The target is a zeta toxin domain-containing protein from Alphaproteobacteria.

Target sequence: MKPTMIVLAGPNGAGKSTLYETRIAPSFAGPFINADIIQRNELRDPSPAASYGAAEIAASRRADCLAQSRDFVTETVFSHPSKLELIDEAVTRGFTVIVMHVGVDTPDLSVARVGARVEEGGHAVPEDKIRARYVRGISFIRTAVLKAHRGMIFDNSSLNRPPSHCLTFANGRLIFAVPLLPGWIRVVYKTDLQI

Starting binder sequence: MRRRLGNFSRSARRFLRRAARAIFLYRSGRISREELDDALWKLYLNFLRNANDGDLDYIIYLSDDDDDDDDDDDDAAVFREVFRFLSR

This is the structural model for those sequences.
Amino acid sequence: MKPTMIVLAGPNGAGKSTLYETRIAPSFAGPFINADIIQRNELRDPSPAASYGAAEIAASRRADCLAQSRDFVTETVFSHPSKLELIDEAVTRGFTVIVMHVGVDTPDLSVARVGARVEEGGHAVPEDKIRARYVRGISFIRTAVLKAHRGMIFDNSSLNRPPSHCLTFANGRLIFAVPLLPGWIRVVYKTDLQI
Amino acid sequence: MRRRLGNFSRSARRFLRRAARAIFLYRSGRISREELDDALWKLYLNFLRNANDGDLDYIIYLSDDDDDDDDDDDDAAVFREVFRFLSR
Repeated sequence: MKPTMIVLAGPNGAGKSTLYETRIAPSFAGPFINADIIQRNELRDPSPAASYGAAEIAASRRADCLAQSRDFVTETVFSHPSKLELIDEAVTRGFTVIVMHVGVDTPDLSVARVGARVEEGGHAVPEDKIRARYVRGISFIRTAVLKAHRGMIFDNSSLNRPPSHCLTFANGRLIFAVPLLPGWIRVVYKTDLQI
Repeated sequence: MRRRLGNFSRSARRFLRRAARAIFLYRSGRISREELDDALWKLYLNFLRNANDGDLDYIIYLSDDDDDDDDDDDDAAVFREVFRFLSR
């Protein structure tokens, strides 16, 4: 049986951790390799220097899983194309690659969710950085979704509800769509829907 | 009626039978809607990890409904019902 790499993709505040906890963790045994979780829970050191160490540990764990053909989950905002190279590496190693794109109706909803975290003691992320990451990452995420063996799209626009599954592509071909797609999905995947 | 180019594999039919059982348990009141959604999602994710190209091609064929005639088999009917639940 081929090992599986799941890539959670989406802008900050879109709900990647919620998607993992509600849709992946209950039924998928592979570890969730996430540098922020390593820094918070294992290093327990919020400093910028420790973030580099956490990233190195995460990269080493991903490399080990790839070399040993072990299931795992990772995440990215796709602000940089390097995760497309990770997909290529996993395919070369015989992995089934699943990309799960989680998003929200507008960048304004992502800003609102970040603002709520600040009120709960989180660190503020400037609105213009959130918008820039959203715009830059969209084309990389779409590329990854269509490139993967399975690309799945989830809408997380409803607060306090788990992300809703809206589309599945298999090898770049549409195999599942909900009857009424959220607007952001119709925009991002306009040319891929062939309805 | 068009000539069929494929059918679900034995593995895909096993997925559909397990999914149909979960739907039956839900409709008979033995499990909650949340329990049904969790069960169907788990089965669906496993199906996606293991589906072969023939199964995927057949899914695409079934989604291209050129009429509403009665040429569907039991597996096709179950597939459509499972995907209706997954759409919610």

All structures and outcomes here are computed predictions, and no binding was measured.

## Variant 1: Y44H, R49Y

Binder Y44 contacts target M152 and H165 and hydrogen-bonds to T168. Binder R49 contacts target F28, hydrogen-bonds to T4 and forms a salt bridge with D71. The predicted effect of Y44H with R49Y is much weaker binding. The binder has no reliable placement, so neither edit can be singled out.

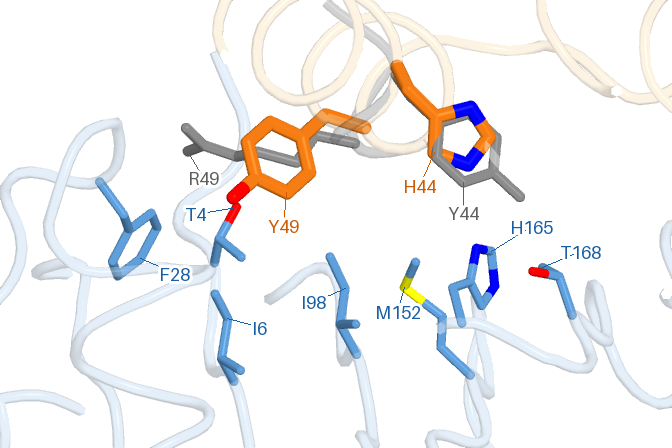
Y44H and R49Y near target T4, F28, M152 and T168, with old side chains gray, new ones orange and target residues blue. Dashes in these pictures mark polar contacts in a single prediction; the text goes by what most predictions agree on, which may be fewer bonds.

## Variant 2: W41Q, Y44F, R49L, I60A

Besides Y44 and R49, these edits replace binder W41, which contacts target R23, M152, F154 and H165, and binder I60, which contacts target R173 and I175. Placed in the parent sequence, they shift predicted binding very unfavorably. The pose becomes uncertain, plausibly because several anchors change at once.

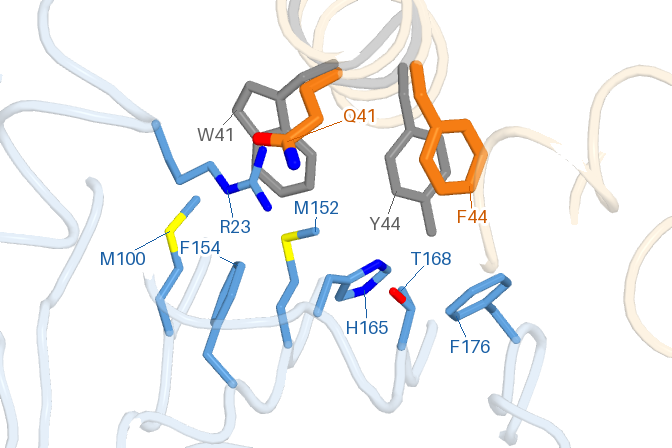
W41Q and Y44F, overlaid on the parent's pose, near target R23, M152, F154 and H165.

## Variant 3: Y44R, L45A, D53L, I60V

Binder Y44 and I60 change alongside L45, which grazes target R23, S27, I98 and M100, and D53, which grazes target N171. Predicted affinity is greatly diminished. No dependable complex forms, leaving the individual effects unresolved.

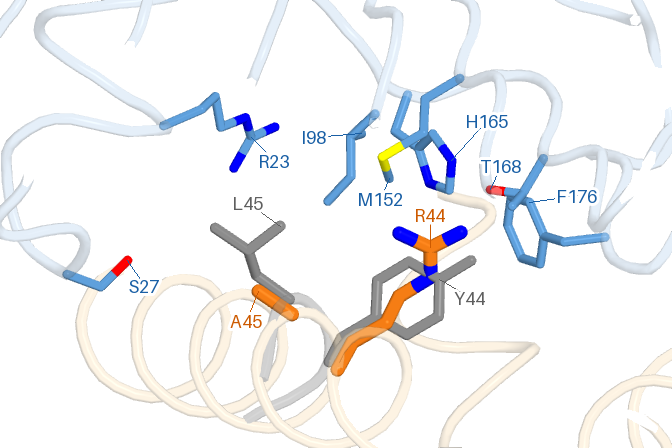
Y44R and L45A, overlaid on the parent's pose, near target S27, I98, M152 and H165.

## Variant 4: Y44T

This edit alone replaces the binder ring lying against target M152, H165 and T168. In silico, affinity declines relative to the parent sequence. T44 makes no lasting contact, probably because threonine is too short. Binder F83 gains target H165, while binder L86 loses target F176.

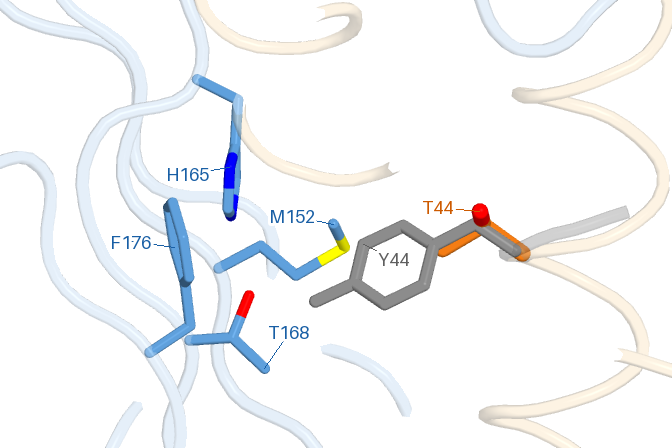
Y44T near target M152, H165 and T168.

## Variant 5: I60N

Binder I60, in helix 3, rests against target R173 and I175. With I60N, the interface is predicted to bind worse. N60 only brushes target R173, L174 and I175, suggesting that a small amide is a poor substitute for nonpolar packing. Binder L56 gains target R150, but binder L48 and L86 lose target T168 and F176, respectively.

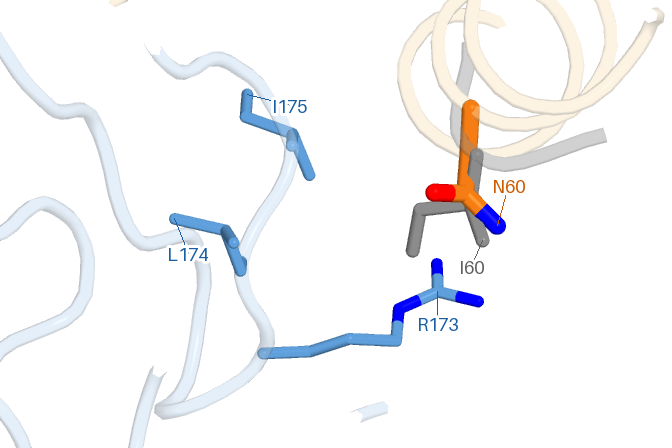
I60N near target R173, L174 and I175.

## Variant 6: L48E, L56V

Binder L48 contacts target R150, M152 and T168, and binder L56 contacts target A170. The computed effect of the pair is far weaker binding. The binder's position is unresolved. Burying a charge beside target M152 could be costly, although the shorter valine may also contribute.

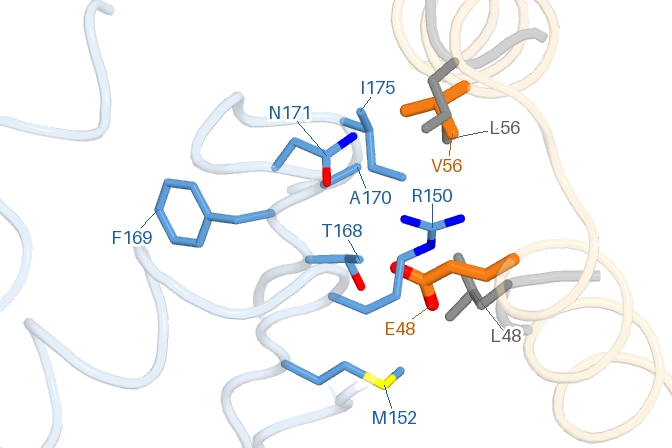
L48E and L56V, overlaid on the parent's pose, near target R150, M152, T168 and A170.

## Variant 7: L56I

Binder L56 has one steady partner, target A170. L56I shifts predicted binding favorably and enters the parent sequence. I56 keeps target A170 and adds R150. Isoleucine branches closer to the backbone than leucine, which may fit better between the alanine and the arginine's nonpolar stem.

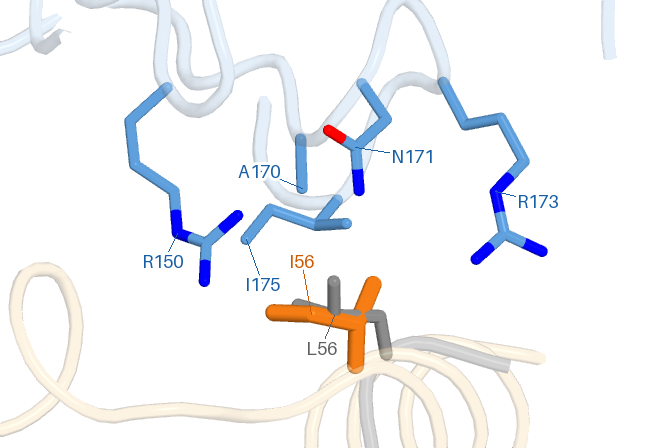
L56I near target R150 and A170.

## Variant 8: I56M, D57S, I60L, R88G

Binder I56 contacts target R150 and A170, D57 forms a salt bridge with target R173, and I60 contacts target R173 and I175. Binder R88 has no stable partner. Predicted affinity is diminished versus the parent sequence. M56 keeps both contacts and G88 makes none, while S57 and L60 each lose target R173, a plausible cause of the decline.

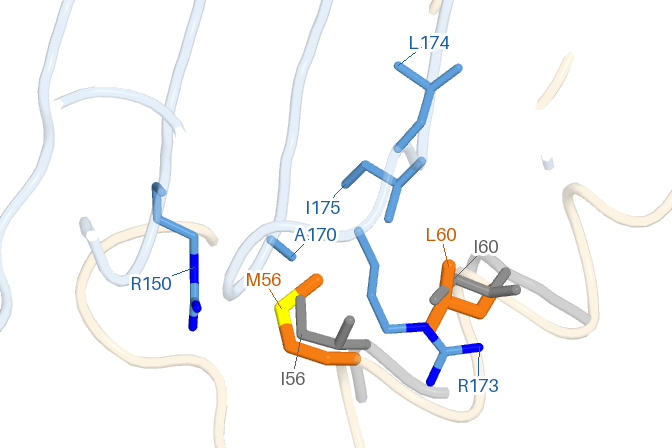
I56M and I60L near target R150, A170, R173 and I175.

## Variant 9: L45F, R49A, I56M, F83L

Binder L45 skims the target around F28 and M100, R49 engages target T4, F28 and D71, I56 meets target R150 and A170, and F83 contacts target F176. In silico, affinity declines steeply. F45 now contacts target I6, F28 and M100, A49 only grazes target T96 and I98, and M56 and L83 keep their partners. Binder Y44 loses target M152, so the added bulk at 45 may displace helix 2, though no edit is isolated.

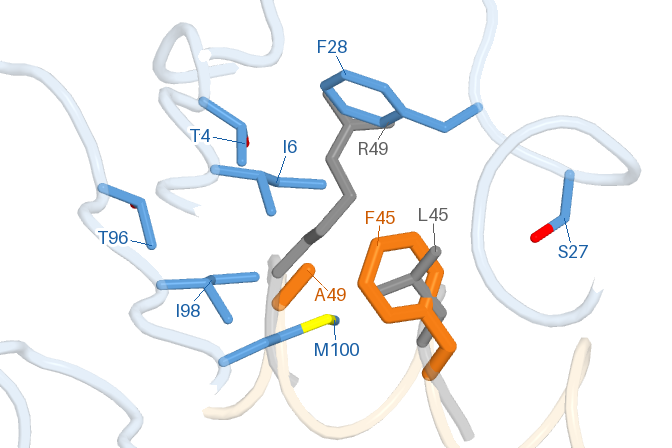
L45F and R49A near target T4, I6, F28 and M100.

## Variant 10: Y44V, R49Y, I60R, F83Q

These binder positions contact the target around H165, F28, I175 and F176, respectively. The interface is predicted to bind far worse. No trustworthy pose remains. The shortened residue 44 and polar residue 60 echo earlier losses, but their shares are unknown.

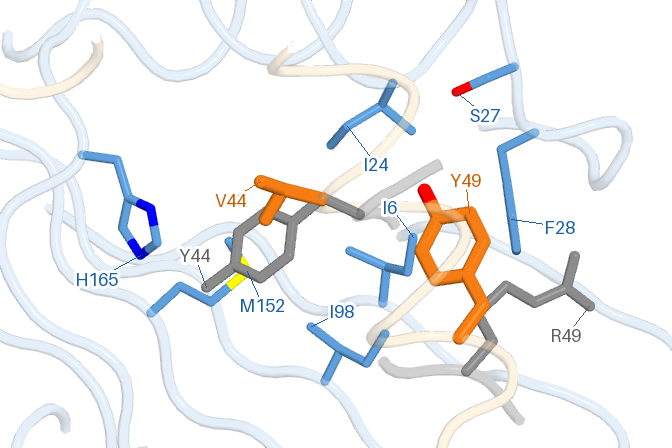
R49Y and Y44V near target F28, I98, M152 and H165.

## Variant 11: I59H

Binder I59 lies against target I175. The expected effect of I59H is weaker binding. H59 keeps that contact and adds a hydrogen bond to the I175 backbone, but binder Y44 loses its bond to target T168. The new bond may not repay the cost of putting a polar ring against a nonpolar side chain.

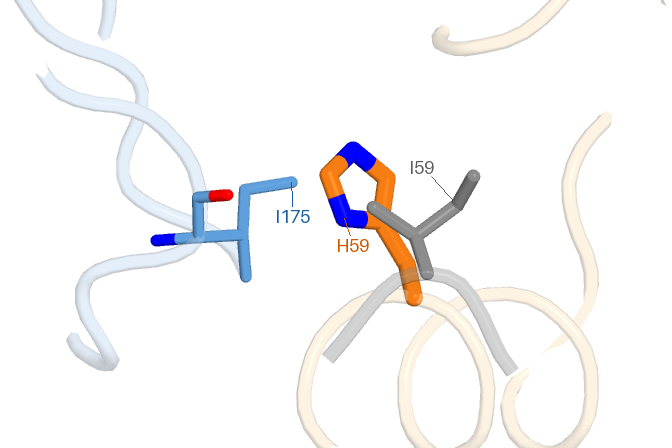
I59H beside target I175.

## Variant 12: F79A

Binder F79, in helix 4, makes only glancing contact with target I175. F79A leaves predicted binding about where it was and is not retained. A79 has no steady partner, suggesting that the ring contributes little in this parent sequence.

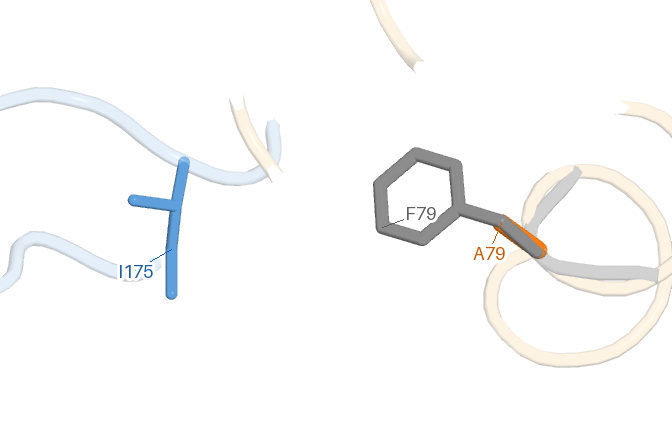
F79A near target I175.

## Variant 13: D57P

Binder D57 forms the salt bridge with target R173. Predicted affinity is diminished with proline here. P57 only skims target R173 and I175. Binder Y58 gains target R173, but binder I60 loses it and I56 loses target A170. Proline removes the charge and may also distort helix 3.

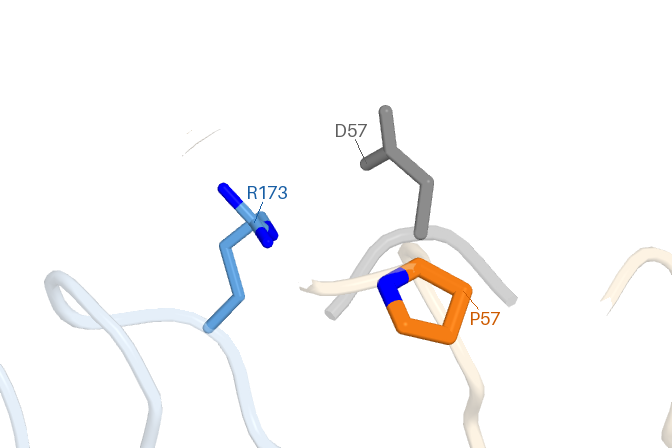
D57P near target R173.

## Variant 14: R49I, F83M

Binder R49 engages target T4, F28 and D71, and binder F83 contacts target F176. In silico, affinity improves, and both edits join the parent sequence. I49 keeps only target F28, M83 keeps F176, and binder S87 gains a backbone hydrogen bond with target S164. The salt bridge at 49 appears dispensable, although either edit could account for the gain.

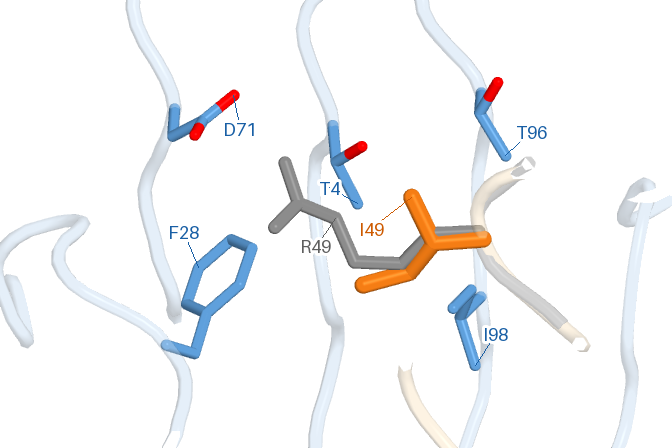
R49I near target T4, F28, D71 and I98.

## Variant 15: I60E

Binder I60 still contacts target R173 and I175. With I60E, the interface is predicted to bind worse. E60 forms a salt bridge with target R173 but loses I175. As with I60N, nonpolar contact appears more valuable here than a polar group.

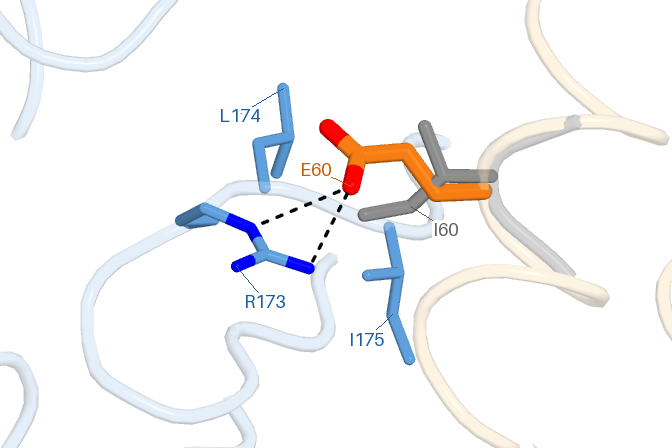
I60E near target R173 and I175.

## Variant 16: D38R, W41F, D64R, D74S

Binder W41 contacts target R23, M152, F154 and H165, while binder D38, D64 and D74 have no lasting partners. The predicted effect is stronger binding, and all four edits are carried forward. R38 reaches target P26, F41 keeps all but H165, and R64 and S74 remain unengaged.

Elsewhere, binder I49 gains target I98, binder F79 gains target F176, and binder S63 hydrogen-bonds to the target I175 backbone, while binder I60 loses target R173. The smaller ring may let the binder settle differently, or reduced negative charge may help, but the effects are not separated.

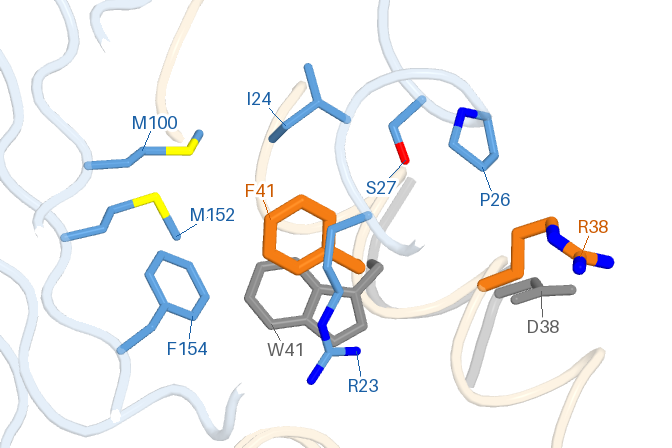
W41F and D38R near target R23, P26, M152 and F154.

## Variant 17: D37I, L48F, R64G, L86W

Binder D37 brushes target R23, L48 contacts target R150, M152 and T168, and R64 has no partner. Binder L86 makes backbone hydrogen bonds with target R23 and H165. The edits shift predicted binding very unfavorably.

I37 and G64 remain peripheral, F48 adds target I175, and W86 trades its hydrogen bonds for packing against target H165. Binder F41, S63 and F79 lose target M152, I175 and F176, respectively. The two larger rings may push the binder out of position.

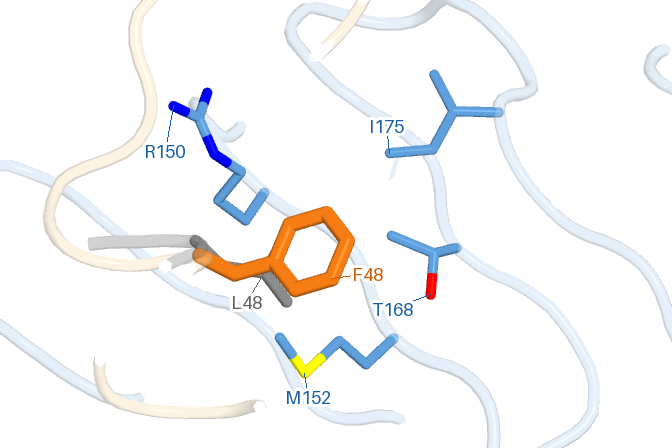
L48F near target R150, M152, T168 and I175.

## Final design and target preferences

Variant 16 is the best overall, with a confidently modelled interface and predicted binding far stronger than at the start. It carries D38R, W41F, R49I, L56I, D64R, D74S and F83M.

Final binder sequence: MRRRLGNFSRSARRFLRRAARAIFLYRSGRISREELDRALFKLYLNFLINANDGDIDYIIYLSRDDDDDDDDDSDAAVFREVMRFLSR

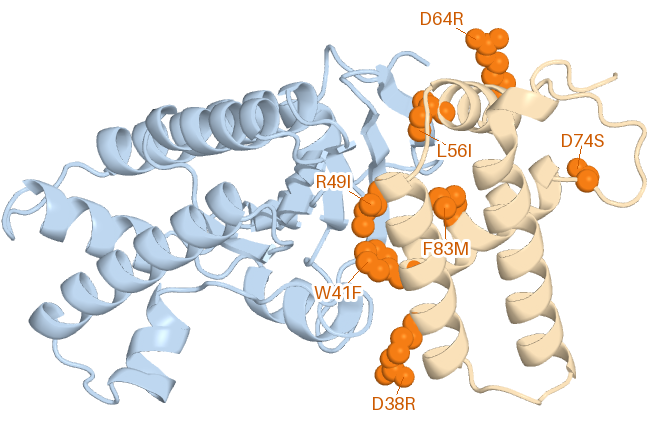
The final complex, with the target pale blue, the binder pale orange and side chains that differ from the start as orange spheres.

The predictions favor largely nonpolar coverage of the target's strands. On binder helix 2, this means an aromatic at 41 against target R23, M152 and F154, tyrosine at 44 reaching target H165 and T168, and leucine at 48 beside target R150 and M152. Isoleucine at 49 is compatible with the patch around target F28.

On helix 3, they favor isoleucine at 56 against target R150 and A170, aspartate at 57 paired with target R173, and isoleucines at 59 and 60 covering target I175. On helix 4, methionine at 83 meets target F176, and the backbones of 86 and 87 supply hydrogen bonds.

The predictions disfavor a short side chain at 44, proline at 57, and polar replacements at 59 or 60, even those that add a hydrogen bond or salt bridge. Larger rings at 45, 48 and 86 and a charge at 48 also warrant caution, although they appear only in combination with other edits.